The target was a glutaredoxin domain-containing protein from Rhabditomorpha.

Target sequence: MKLIALFSLATIAMVSGASTKDTKEDEMAARISSDIHSHKVIMYSKTYCPYSKKLKKLLNIYSINDLKVIELDRQKEMKGMQNILKRMTGRSTVPQLFIDGEFVGGHDETRAIEDRGELRKMLERARAL

Starting antibody Fv, numbered sequentially along each chain: VH: EVQLVESGGGLVQPGGSLKLSCAASGFTDDDYKMNWVRQAPGKGLEWVARIESNDPYPDTYYADSVKDRFTISRDDSKNTAYLQMNNLKTEDTAVYYCARNENPRRRYFDYWGQGTLVTVSS VL: QTVVTQEPSLTVSPGGTVTLTCGSSTGDDALFPSVNWVQQKPGQAPRGLIGSVINRLSGTPARFSGSLLGGKAALTLSGVQPEDEAEYYCLLVGKGSAVFGGGTKLTVL

This is the structural model for those sequences.
């Protein structure tokens, strides 16, 4: 059942009709939203992923003053977290980088931004430097 | 203690202009984003504009309803944000609040001013 | 154009529990943009309660809690007090935008 179908205007009118079966998914989604908006720079990663390692190396060029890395392969709920990230970003892979609450992309997108000289500006705009 | 105080509201005719100020005090740095939010009489809240904290040319954002008529700015030496409102319309009549987003970590509106009334009327 | 939908009004007895909801027309819940809750008592300036879905701002009473519920943002008041009678706005904050819901008028009877 797609989460989007639950948002019909007809279902919004009933407070007491809230389903508890989606509580675990909802709690996980709320945590991910909180983390993304509580850190200037956050990266979802896997410890063994080559592109996650490359993105970490790229970011290490900068002295980022609020970088959080979530290693999905060390999370009990890895599959659930990846499904929520896929719904948010359209991506089922790692890494996924967020700056100031906005999705930037994976390694290739971030490298392209760096190669254009724009990554420093993005980090400065987020006051992450 | 952190405090936001709006000023500059008043009565103005349609087509006129007005400049609002939001003076901030109790802040130890300029690492915050400032917003203007308005509330027409008897209506809900409507976001109007935001100015970022980045130097030297902070990014600005506007609601579609005010784009090209309103300009948000800031003077960090005075800890003050401004809203220049041009070509005012009767539907711009509202109490105008300034509200702060804490940077670096949050998109909360954590501090609000008490508002200043703008009335656009013939 | 994003539309944020809230219940227009709700009524709760003192000591009761009530849940206010916040839905987005895009079908994306609070994840993008960030969800905040704002309280406005009659004749007063707005006051922030909850940011980033679950985080109580300083001074927000513990009886207020934020969550997601069926993919919507939710504000739950447990043990409602008479002074909680107010209008409650859901606010979705994005990079270049912020959108308020229409507000929920909470009546405590």
């Amino acid at each position: 059942m797609k989460l989007i179908a639950l948002f019909s205007l007809a279902t919004i009118a009933m407070v007491s009709g809230a389903s508890t079966k989606d509580t675990k998914e909802d709690e996980m989604a709320a945590r991910i939203s909180s983390d993304i908006h509580s850190h200037k720079v956050i990266m979802y990663s896997k410890t063994y992923c080559p592109y996650s390692k490359k993105l970490k190396k790229l970011l290490n060029i900068y002295s980022i003053n609020d970088l959080k890395v979530i290693e999905l392969d060390r999370q009990k709920e890895m599959k659930g977290m990846q499904n929520i990230l896929k719904r948010m970003t359209g991506r089922s892979t790692v890494p996924q980088l967020f700056i100031d609450g906005e999705f930037v992309g994976g390694h290739d997108e971030t490298r392209a931004i760096e190669d254009r000289g724009e990554l420093r500006k993005m980090l400065e705009r987020a006051r992450a430097l | 203690e952190v405090q936001l105080v709006e000023s500059g509201g008043g009565l103005v005719q349609p087509g006129g202009s007005l400049k609002l100020s939001c003076a901030a005090s109790g802040f130890t740095d300029d690492d915050y984003k400032m917003n203007w939010v308005r509330q027409a009489p008897g209506k809900g809240l409507e976001w109007v504009a935001r100015i970022e904290s980045n130097d030297p040319y902070p990014d600005t954002y506007y609601a579609d309803s005010v784009k090209d008529r309103f300009t948000i700015s800031r003077d960090d030496s005075k800890n003050t944000a401004y809203l220049q409102m041009n070509n005012l319309k009767t539907e711009d009549t509202a109490v105008y609040y300034c509200a702060r987003n804490e940077n670096p970590r949050r998109r909360y509106f954590d501090y609000w001013g008490q508002g200043t009334l703008v009335t656009v009327s013939s | 154009q994003t539309v944020v939908t809230q219940e227009p009004s709700l009524t709760v007895s003192p000591g009761g529990t009530v849940t206010l909801t916040c839905g987005s027309s895009t079908g994306d819940d609070a994840l993008f943009p960030s969800v905040n809750w704002v309280q406005q008592k009659p004749g007063q300036a707005p006051r922030g309660l909850i940011g980033s879905v679950i985080n109580r701002l300083s001074g927000t009473p513990a009886r207020f809690s934020g969550s997601l519920l069926g993919g919507k943002a939710a504000l739950t008041l447990s043990g409602v007090q008479p002074e909680d009678e107010a209008e409650y706005y859901c606010l979705l904050v994005g990079k270049g935008s912020a959108v308020f819901g229409g507000g929920t008028k909470l009546t405590v009877l």

All structures and effects on binding were computed rather than measured, and may be mistaken.

Heavy-chain Arg107Asn was predicted to weaken binding greatly. In the starting design, this CDR-H3 arginine lay against target His37 and Gly101, hydrogen-bonded to the backbone of target Asp100 and formed a salt bridge with target Glu102. The variant could not be placed reliably on the target. Asparagine may have been too small to fill this site.

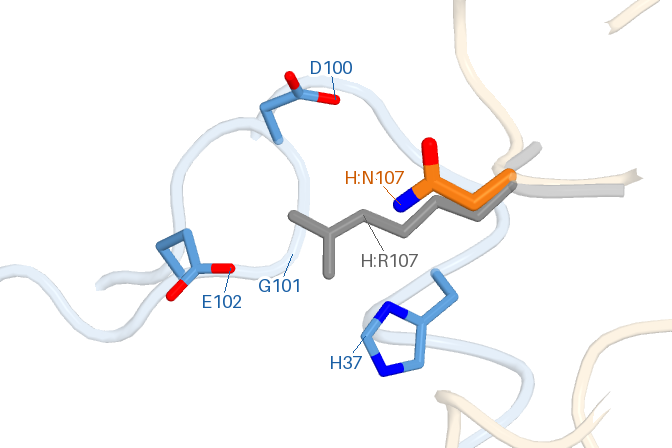
Heavy-chain Arg107Asn overlaid on the earlier pose, with the old side chain in gray, the new one in orange and target His37, Asp100, Gly101 and Glu102 in blue. Throughout, dashed lines are the polar contacts of just the one model drawn; only those that persist from model to model count as bonds in the text.

Light-chain Lys95Arg gave a predicted loss. The CDR-L3 lysine had rested against target Glu102 and made a backbone hydrogen bond to it. Arginine preserved the charge but left the binding geometry uncertain, suggesting that positive charge alone was not enough here.

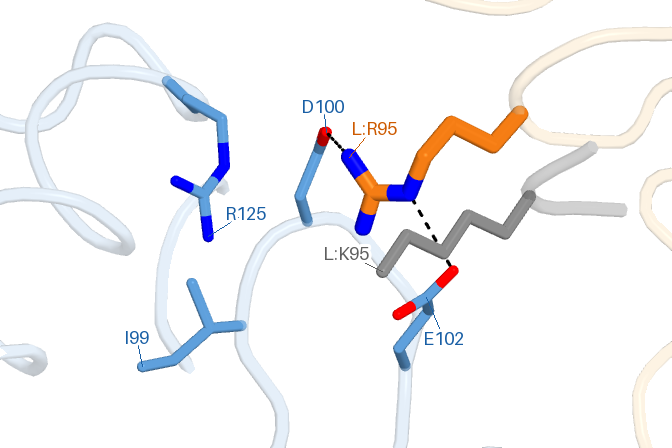
Light-chain Lys95Arg with target Ile99, Asp100, Glu102 and Arg125.

With light-chain Phe32Leu, the modelled interaction got stronger, and the mutation was carried forward. Both residues packed against target Met88 from CDR-L1, but leucine also made a backbone hydrogen bond to target His37. The smaller hydrophobic side chain probably let the loop settle while still covering the methionine.

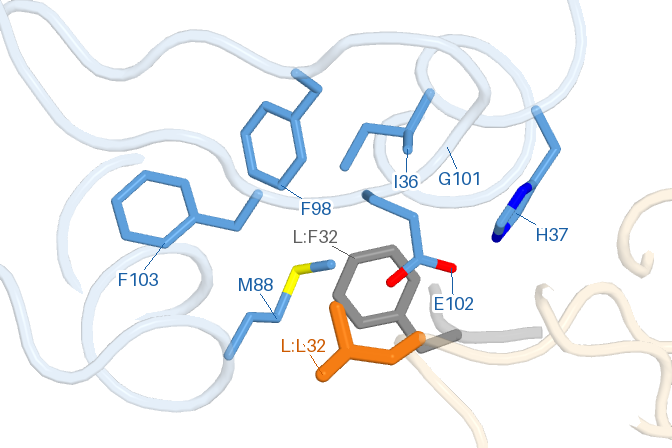
Light-chain Phe32Leu among target residues including His37, Met88, Phe98 and Phe103.

Light-chain Ser34Thr produced a large predicted loss relative to the best design so far. Threonine lay against target His37 as serine had, but the backbone hydrogen bond from light-chain Leu32 to that histidine disappeared. The added methyl group may have crowded a closely fitted spot.

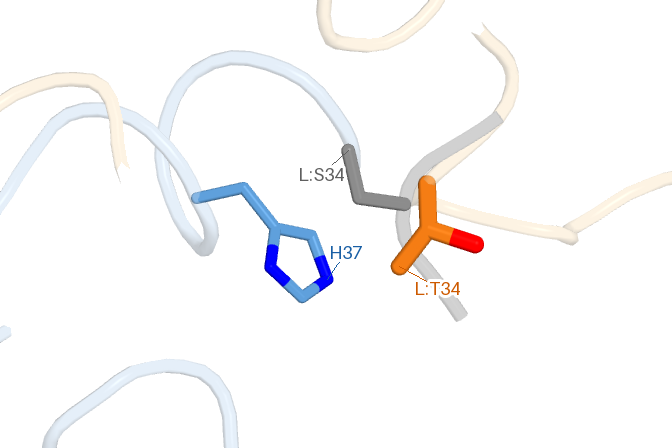
Light-chain Ser34Thr beside target His37.

Heavy-chain Arg106Asp was predicted to diminish binding sharply. This CDR-H3 arginine had only grazed target His37, and the variant had no dependable pose, so direct contacts did not explain the loss. One possibility is that the new negative charge was repelled by nearby target Asp100.

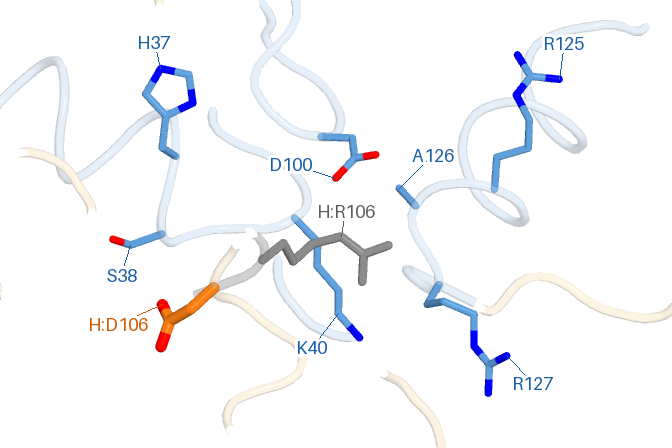
Heavy-chain Arg106Asp with target residues including His37, Lys40, Asp100 and Ala126.

Heavy-chain Arg105Lys made the modelled interaction much weaker. In the best design so far, the arginine made only glancing contact with target His37 and Ser38, and the lysine variant could not be positioned with confidence. Since the charge was unchanged, arginine's shape or hydrogen bonding may have supported CDR-H3, although the contacts did not show how.

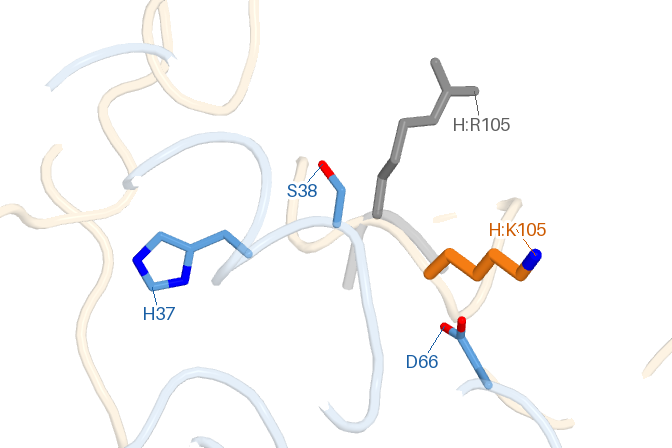
Heavy-chain Arg105Lys overlaid on the earlier pose, with target His37, Ser38 and Asp66.

Light-chain Asp29Asn was predicted to strengthen binding and joined light-chain Phe32Leu in the best design so far. The aspartate had formed a salt bridge with target Arg87, whereas asparagine made no persistent target contact. The contacts therefore did not account for the gain, though the salt bridge appeared dispensable.

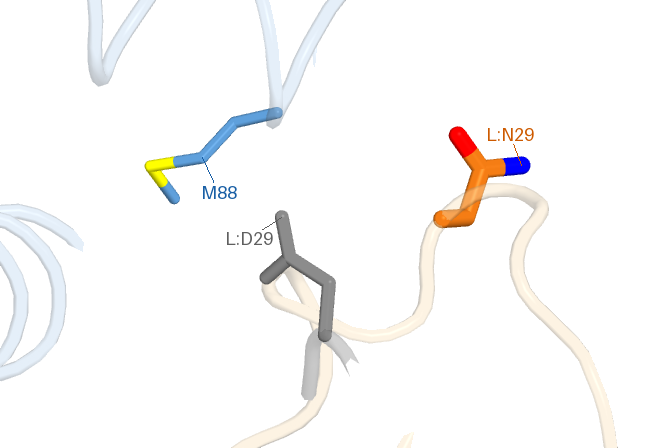
Light-chain Asp29Asn near target Met88, with the earlier binder overlaid on the new pose.

Heavy-chain Asn54Thr + light-chain Leu32Ser led to a large predicted loss. In CDR-H2, the asparagine's packing against target Arg125 gave way to faint contact with target Arg125 and Arg127. In CDR-L1, serine kept the backbone hydrogen bond to target His37 but no longer covered target Met88. Backbone hydrogen bonds from light-chain Ser34 to target His37 and from light-chain Gly71 to target Asp26 were also lost. Removing the hydrophobic contact was a plausible cause, but the effects of the two mutations could not be separated.

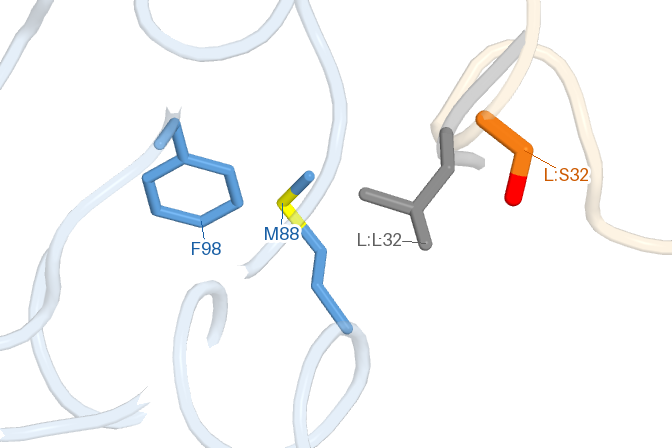
Light-chain Leu32Ser with target Met88 and Phe98.

For light-chain Ser52Thr + Lys95His, the modelled interaction got weaker. The CDR-L2 serine had only brushed the target, while threonine packed against target His37 and made a backbone hydrogen bond to target Ser34 and a hydrogen bond to target Ser38. Histidine retained the lysine's contacts with target Glu102. Elsewhere, light-chain Val53 gained packing against target Ser33, but light-chain Leu68 lost its contact with target Asp26, and heavy-chain Arg107 lost its bonds to target Asp100 and Glu102. These losses may have outweighed the new contacts, with neither mutation clearly responsible.

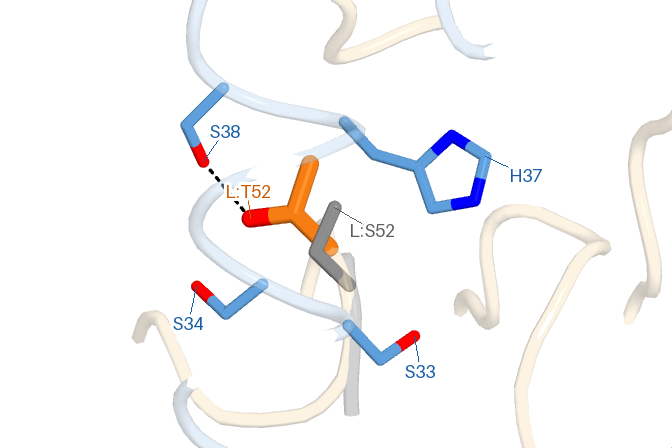
Light-chain Ser52Thr beside target Ser33, Ser34, His37 and Ser38.

Heavy-chain Asp55Ser + Arg107His was predicted to boost binding, and both mutations were kept. The CDR-H2 aspartate had no lasting target contact, and serine only skimmed target Glu124, Arg125 and Arg127. Histidine gave up the arginine's salt bridge with target Glu102 but kept the hydrogen bond to the target Asp100 backbone, packed against target His37 and Asp100, and hydrogen-bonded to that His37. Target Arg127 gained a backbone hydrogen bond from heavy-chain Asp30 and packing from heavy-chain Ser53. Against this, heavy-chain Arg106 came near the like-charged target Lys40, and light-chain Gly71 lost its bond to target Asp26. A ring able both to pack and to hydrogen-bond may have suited position 107, although neither mutation was tested alone.

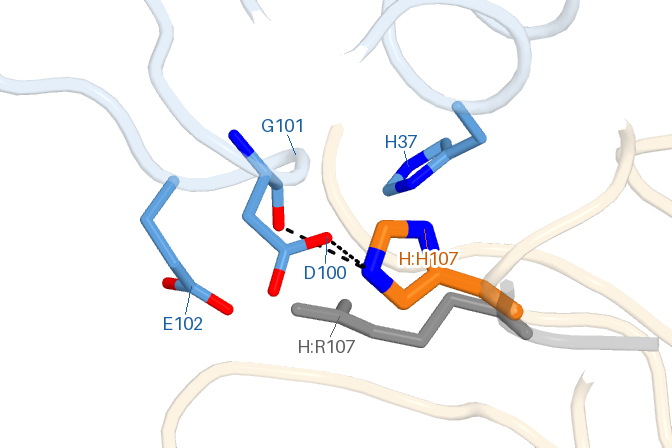
Heavy-chain Arg107His with target His37, Asp100, Gly101 and Glu102.

Light-chain Leu31Lys weakened the modelled interaction substantially. Leucine had packed against target Arg87 and Met88, whereas lysine made only marginal contact with target Glu102. The binder shifted, and heavy-chain Asp30, Ser53 and Asn54 each lost a contact with target Arg127. A positive charge was probably a poor match for a patch formed by an arginine and a methionine.

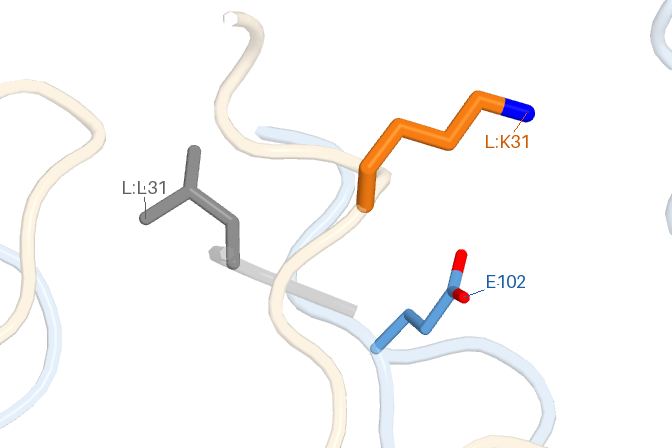
Light-chain Leu31Lys near target Glu102, with the earlier binder overlaid on the new pose.

Light-chain Ser52Leu brought a steep predicted loss. In the best design so far, this serine sat against target Ser34, and no reliable pose emerged with leucine. There was probably too little room beside the target helix for a bulky side chain.

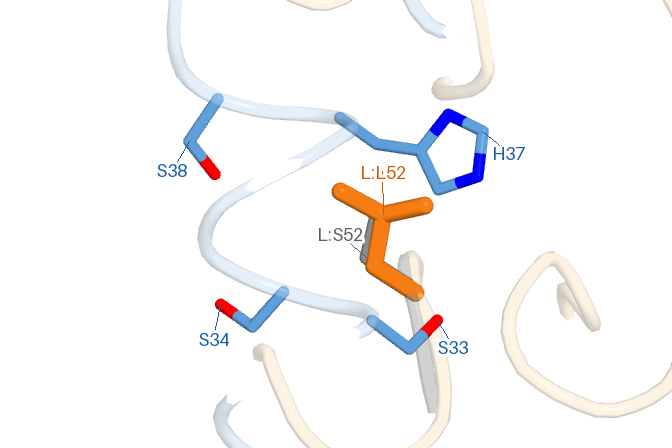
Light-chain Ser52Leu overlaid on the earlier pose, with target Ser33, Ser34, His37 and Ser38.

Heavy-chain Asp30Ala was predicted to weaken binding severely. Alanine kept the backbone hydrogen bond from CDR-H1 to target Arg127 but could not form the aspartate's salt bridge. The binder moved, and heavy-chain Asp31 switched its salt bridge from target Lys40 to Arg127, while heavy-chain Arg106 lost its salt bridge with target Asp100. The carboxylate at position 30 thus seemed to hold the heavy chain in register, a role its neighbor did not fill.

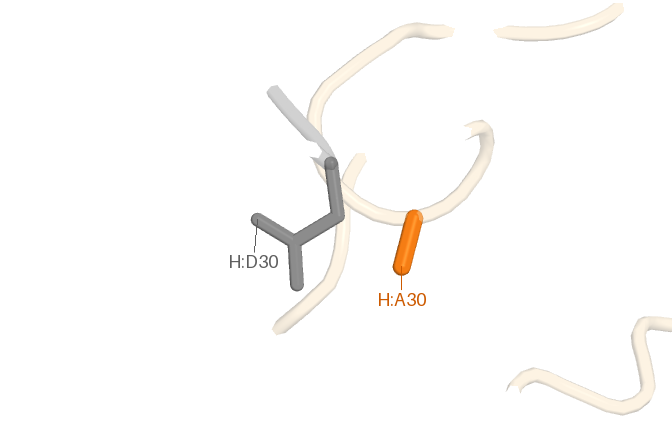
Heavy-chain Asp30Ala, with the earlier binder overlaid on the new pose and no target residue close enough to be drawn.

Heavy-chain Asn54Thr + light-chain Pro33Phe resulted in a predicted loss. Threonine lacked the asparagine's backbone hydrogen bond to target Arg127, while phenylalanine, like proline, scarcely reached target Ser33 and His37. Target Arg127 lost its bonds to heavy-chain Asp30 and formed new ones with heavy-chain Asp31, Ser53 and Ser55. Either this exchange or the removal of a loop-stiffening proline could have been responsible.

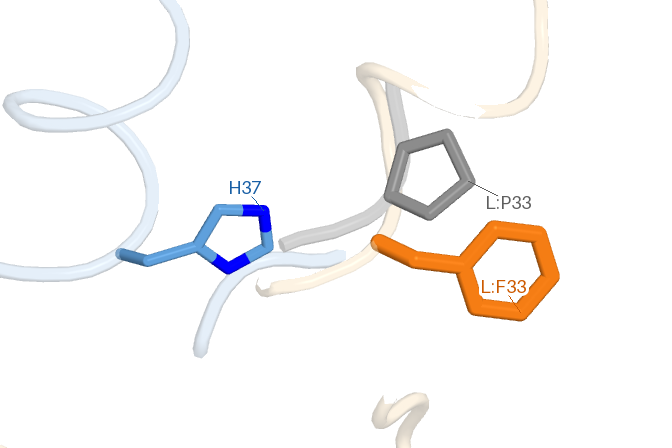
Light-chain Pro33Phe near target His37.

Heavy-chain Ser53Thr left predicted binding essentially unchanged and was not carried forward. Both residues packed against target Arg127, so the extra methyl group seemed to be accommodated without adding anything useful.

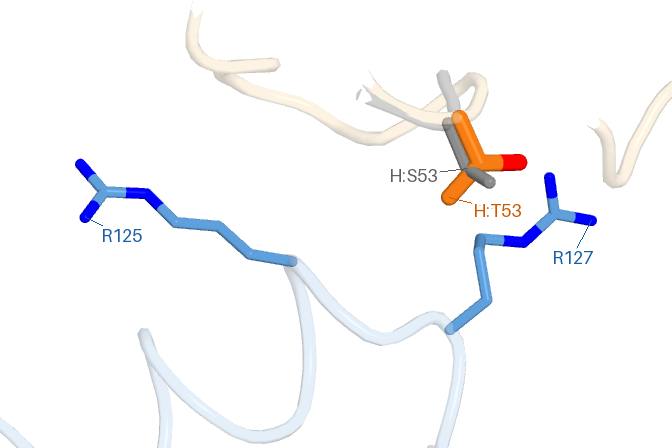
Heavy-chain Ser53Thr with target Arg125 and Arg127.

Heavy-chain Lys33Arg was predicted to diminish binding. The salt bridge from this CDR-H1 position to target Asp100 survived, but heavy-chain His107 lost both its packing and its hydrogen bond to that aspartate. New contacts from heavy-chain Arg106 to target Ala126 and from heavy-chain Tyr108 to target Ser38 apparently did not compensate. The larger guanidinium group may have disturbed the fit around target Asp100.

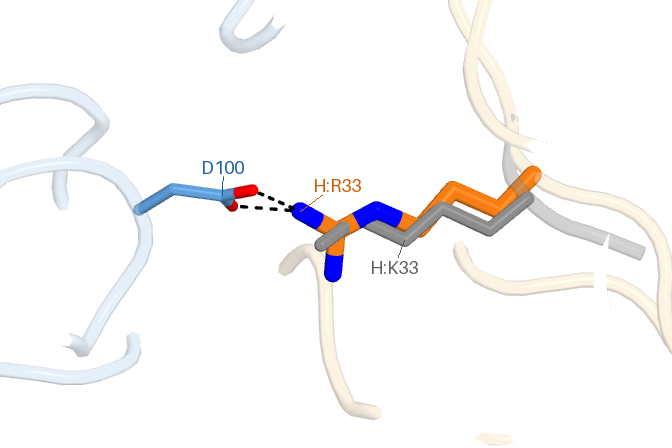
Heavy-chain Lys33Arg beside target Asp100.

With heavy-chain Asn54Thr + Pro104Arg, the modelled interaction became weaker. Threonine reduced the asparagine's backbone hydrogen bond with target Arg127 to a passing contact. In CDR-H3, proline had lightly touched target His37 and Ser38, and arginine did no more with target Ser38 and Lys40. The pose shifted, and target Arg127 again exchanged its bonds to heavy-chain Asp30 for bonds to heavy-chain Ser53 and Ser55. Every variant containing heavy-chain Asn54Thr gave a predicted loss, which cast suspicion on that mutation without isolating it.

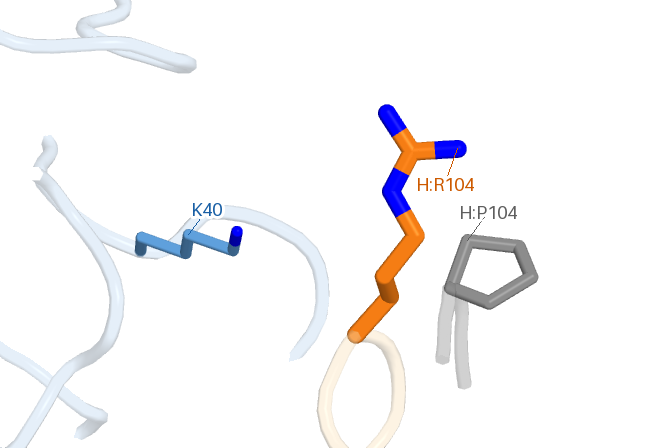
Heavy-chain Pro104Arg near target Lys40, with the earlier binder overlaid on the new pose.

The best design overall carried light-chain Asp29Asn + Phe32Leu and heavy-chain Asp55Ser + Arg107His. It showed a large predicted gain over the starting design, with moderate confidence in the modelled interface.

Final sequence: VH: EVQLVESGGGLVQPGGSLKLSCAASGFTDDDYKMNWVRQAPGKGLEWVARIESNSPYPDTYYADSVKDRFTISRDDSKNTAYLQMNNLKTEDTAVYYCARNENPRRHYFDYWGQGTLVTVSS VL: QTVVTQEPSLTVSPGGTVTLTCGSSTGDNALLPSVNWVQQKPGQAPRGLIGSVINRLSGTPARFSGSLLGGKAALTLSGVQPEDEAEYYCLLVGKGSAVFGGGTKLTVL

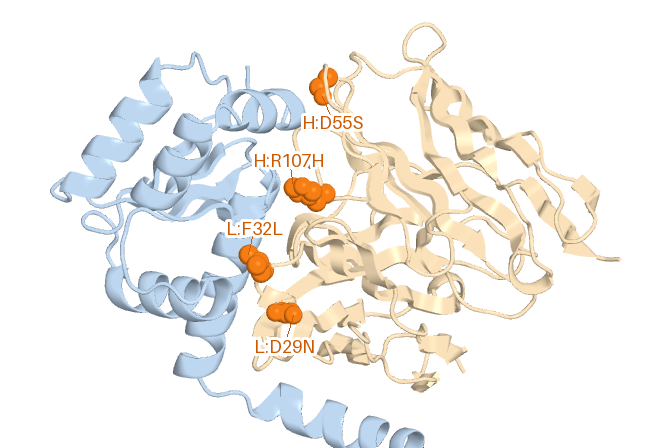
The final complex, with the target in pale blue, the binder in pale orange and the side chains that differ from the start as orange spheres.

Taken together, the predictions favored a close fit around target His37 and Met88, flanked by specific charge pairs. In the light chain, this meant leucines at positions 31 and 32 against target Met88, and small serines at positions 34 and 52 beside the target helix bearing Ser34 and His37. Neutral asparagine was preferred to aspartate at light-chain position 29, and lysine to arginine at light-chain position 95, next to target Glu102.

In the heavy chain, the predictions favored an acidic residue at position 30 for target Arg127, probably supported by Asn54, with either serine or threonine at position 53. Target Asp100 was best served by heavy-chain Lys33, Arg106 and a residue at position 107 able to pack and hydrogen-bond, where histidine did best in combination with heavy-chain Ser55. Heavy-chain Arg105 was also preferred despite its sparse contacts.

The changes to avoid, according to these predictions, were charged or polar replacements for the leucines on target Met88, added bulk against the helix, and removal or reversal of the charges facing target Arg127 and Asp100. Even exchanges between lysine and arginine were predicted to weaken binding wherever they were tried.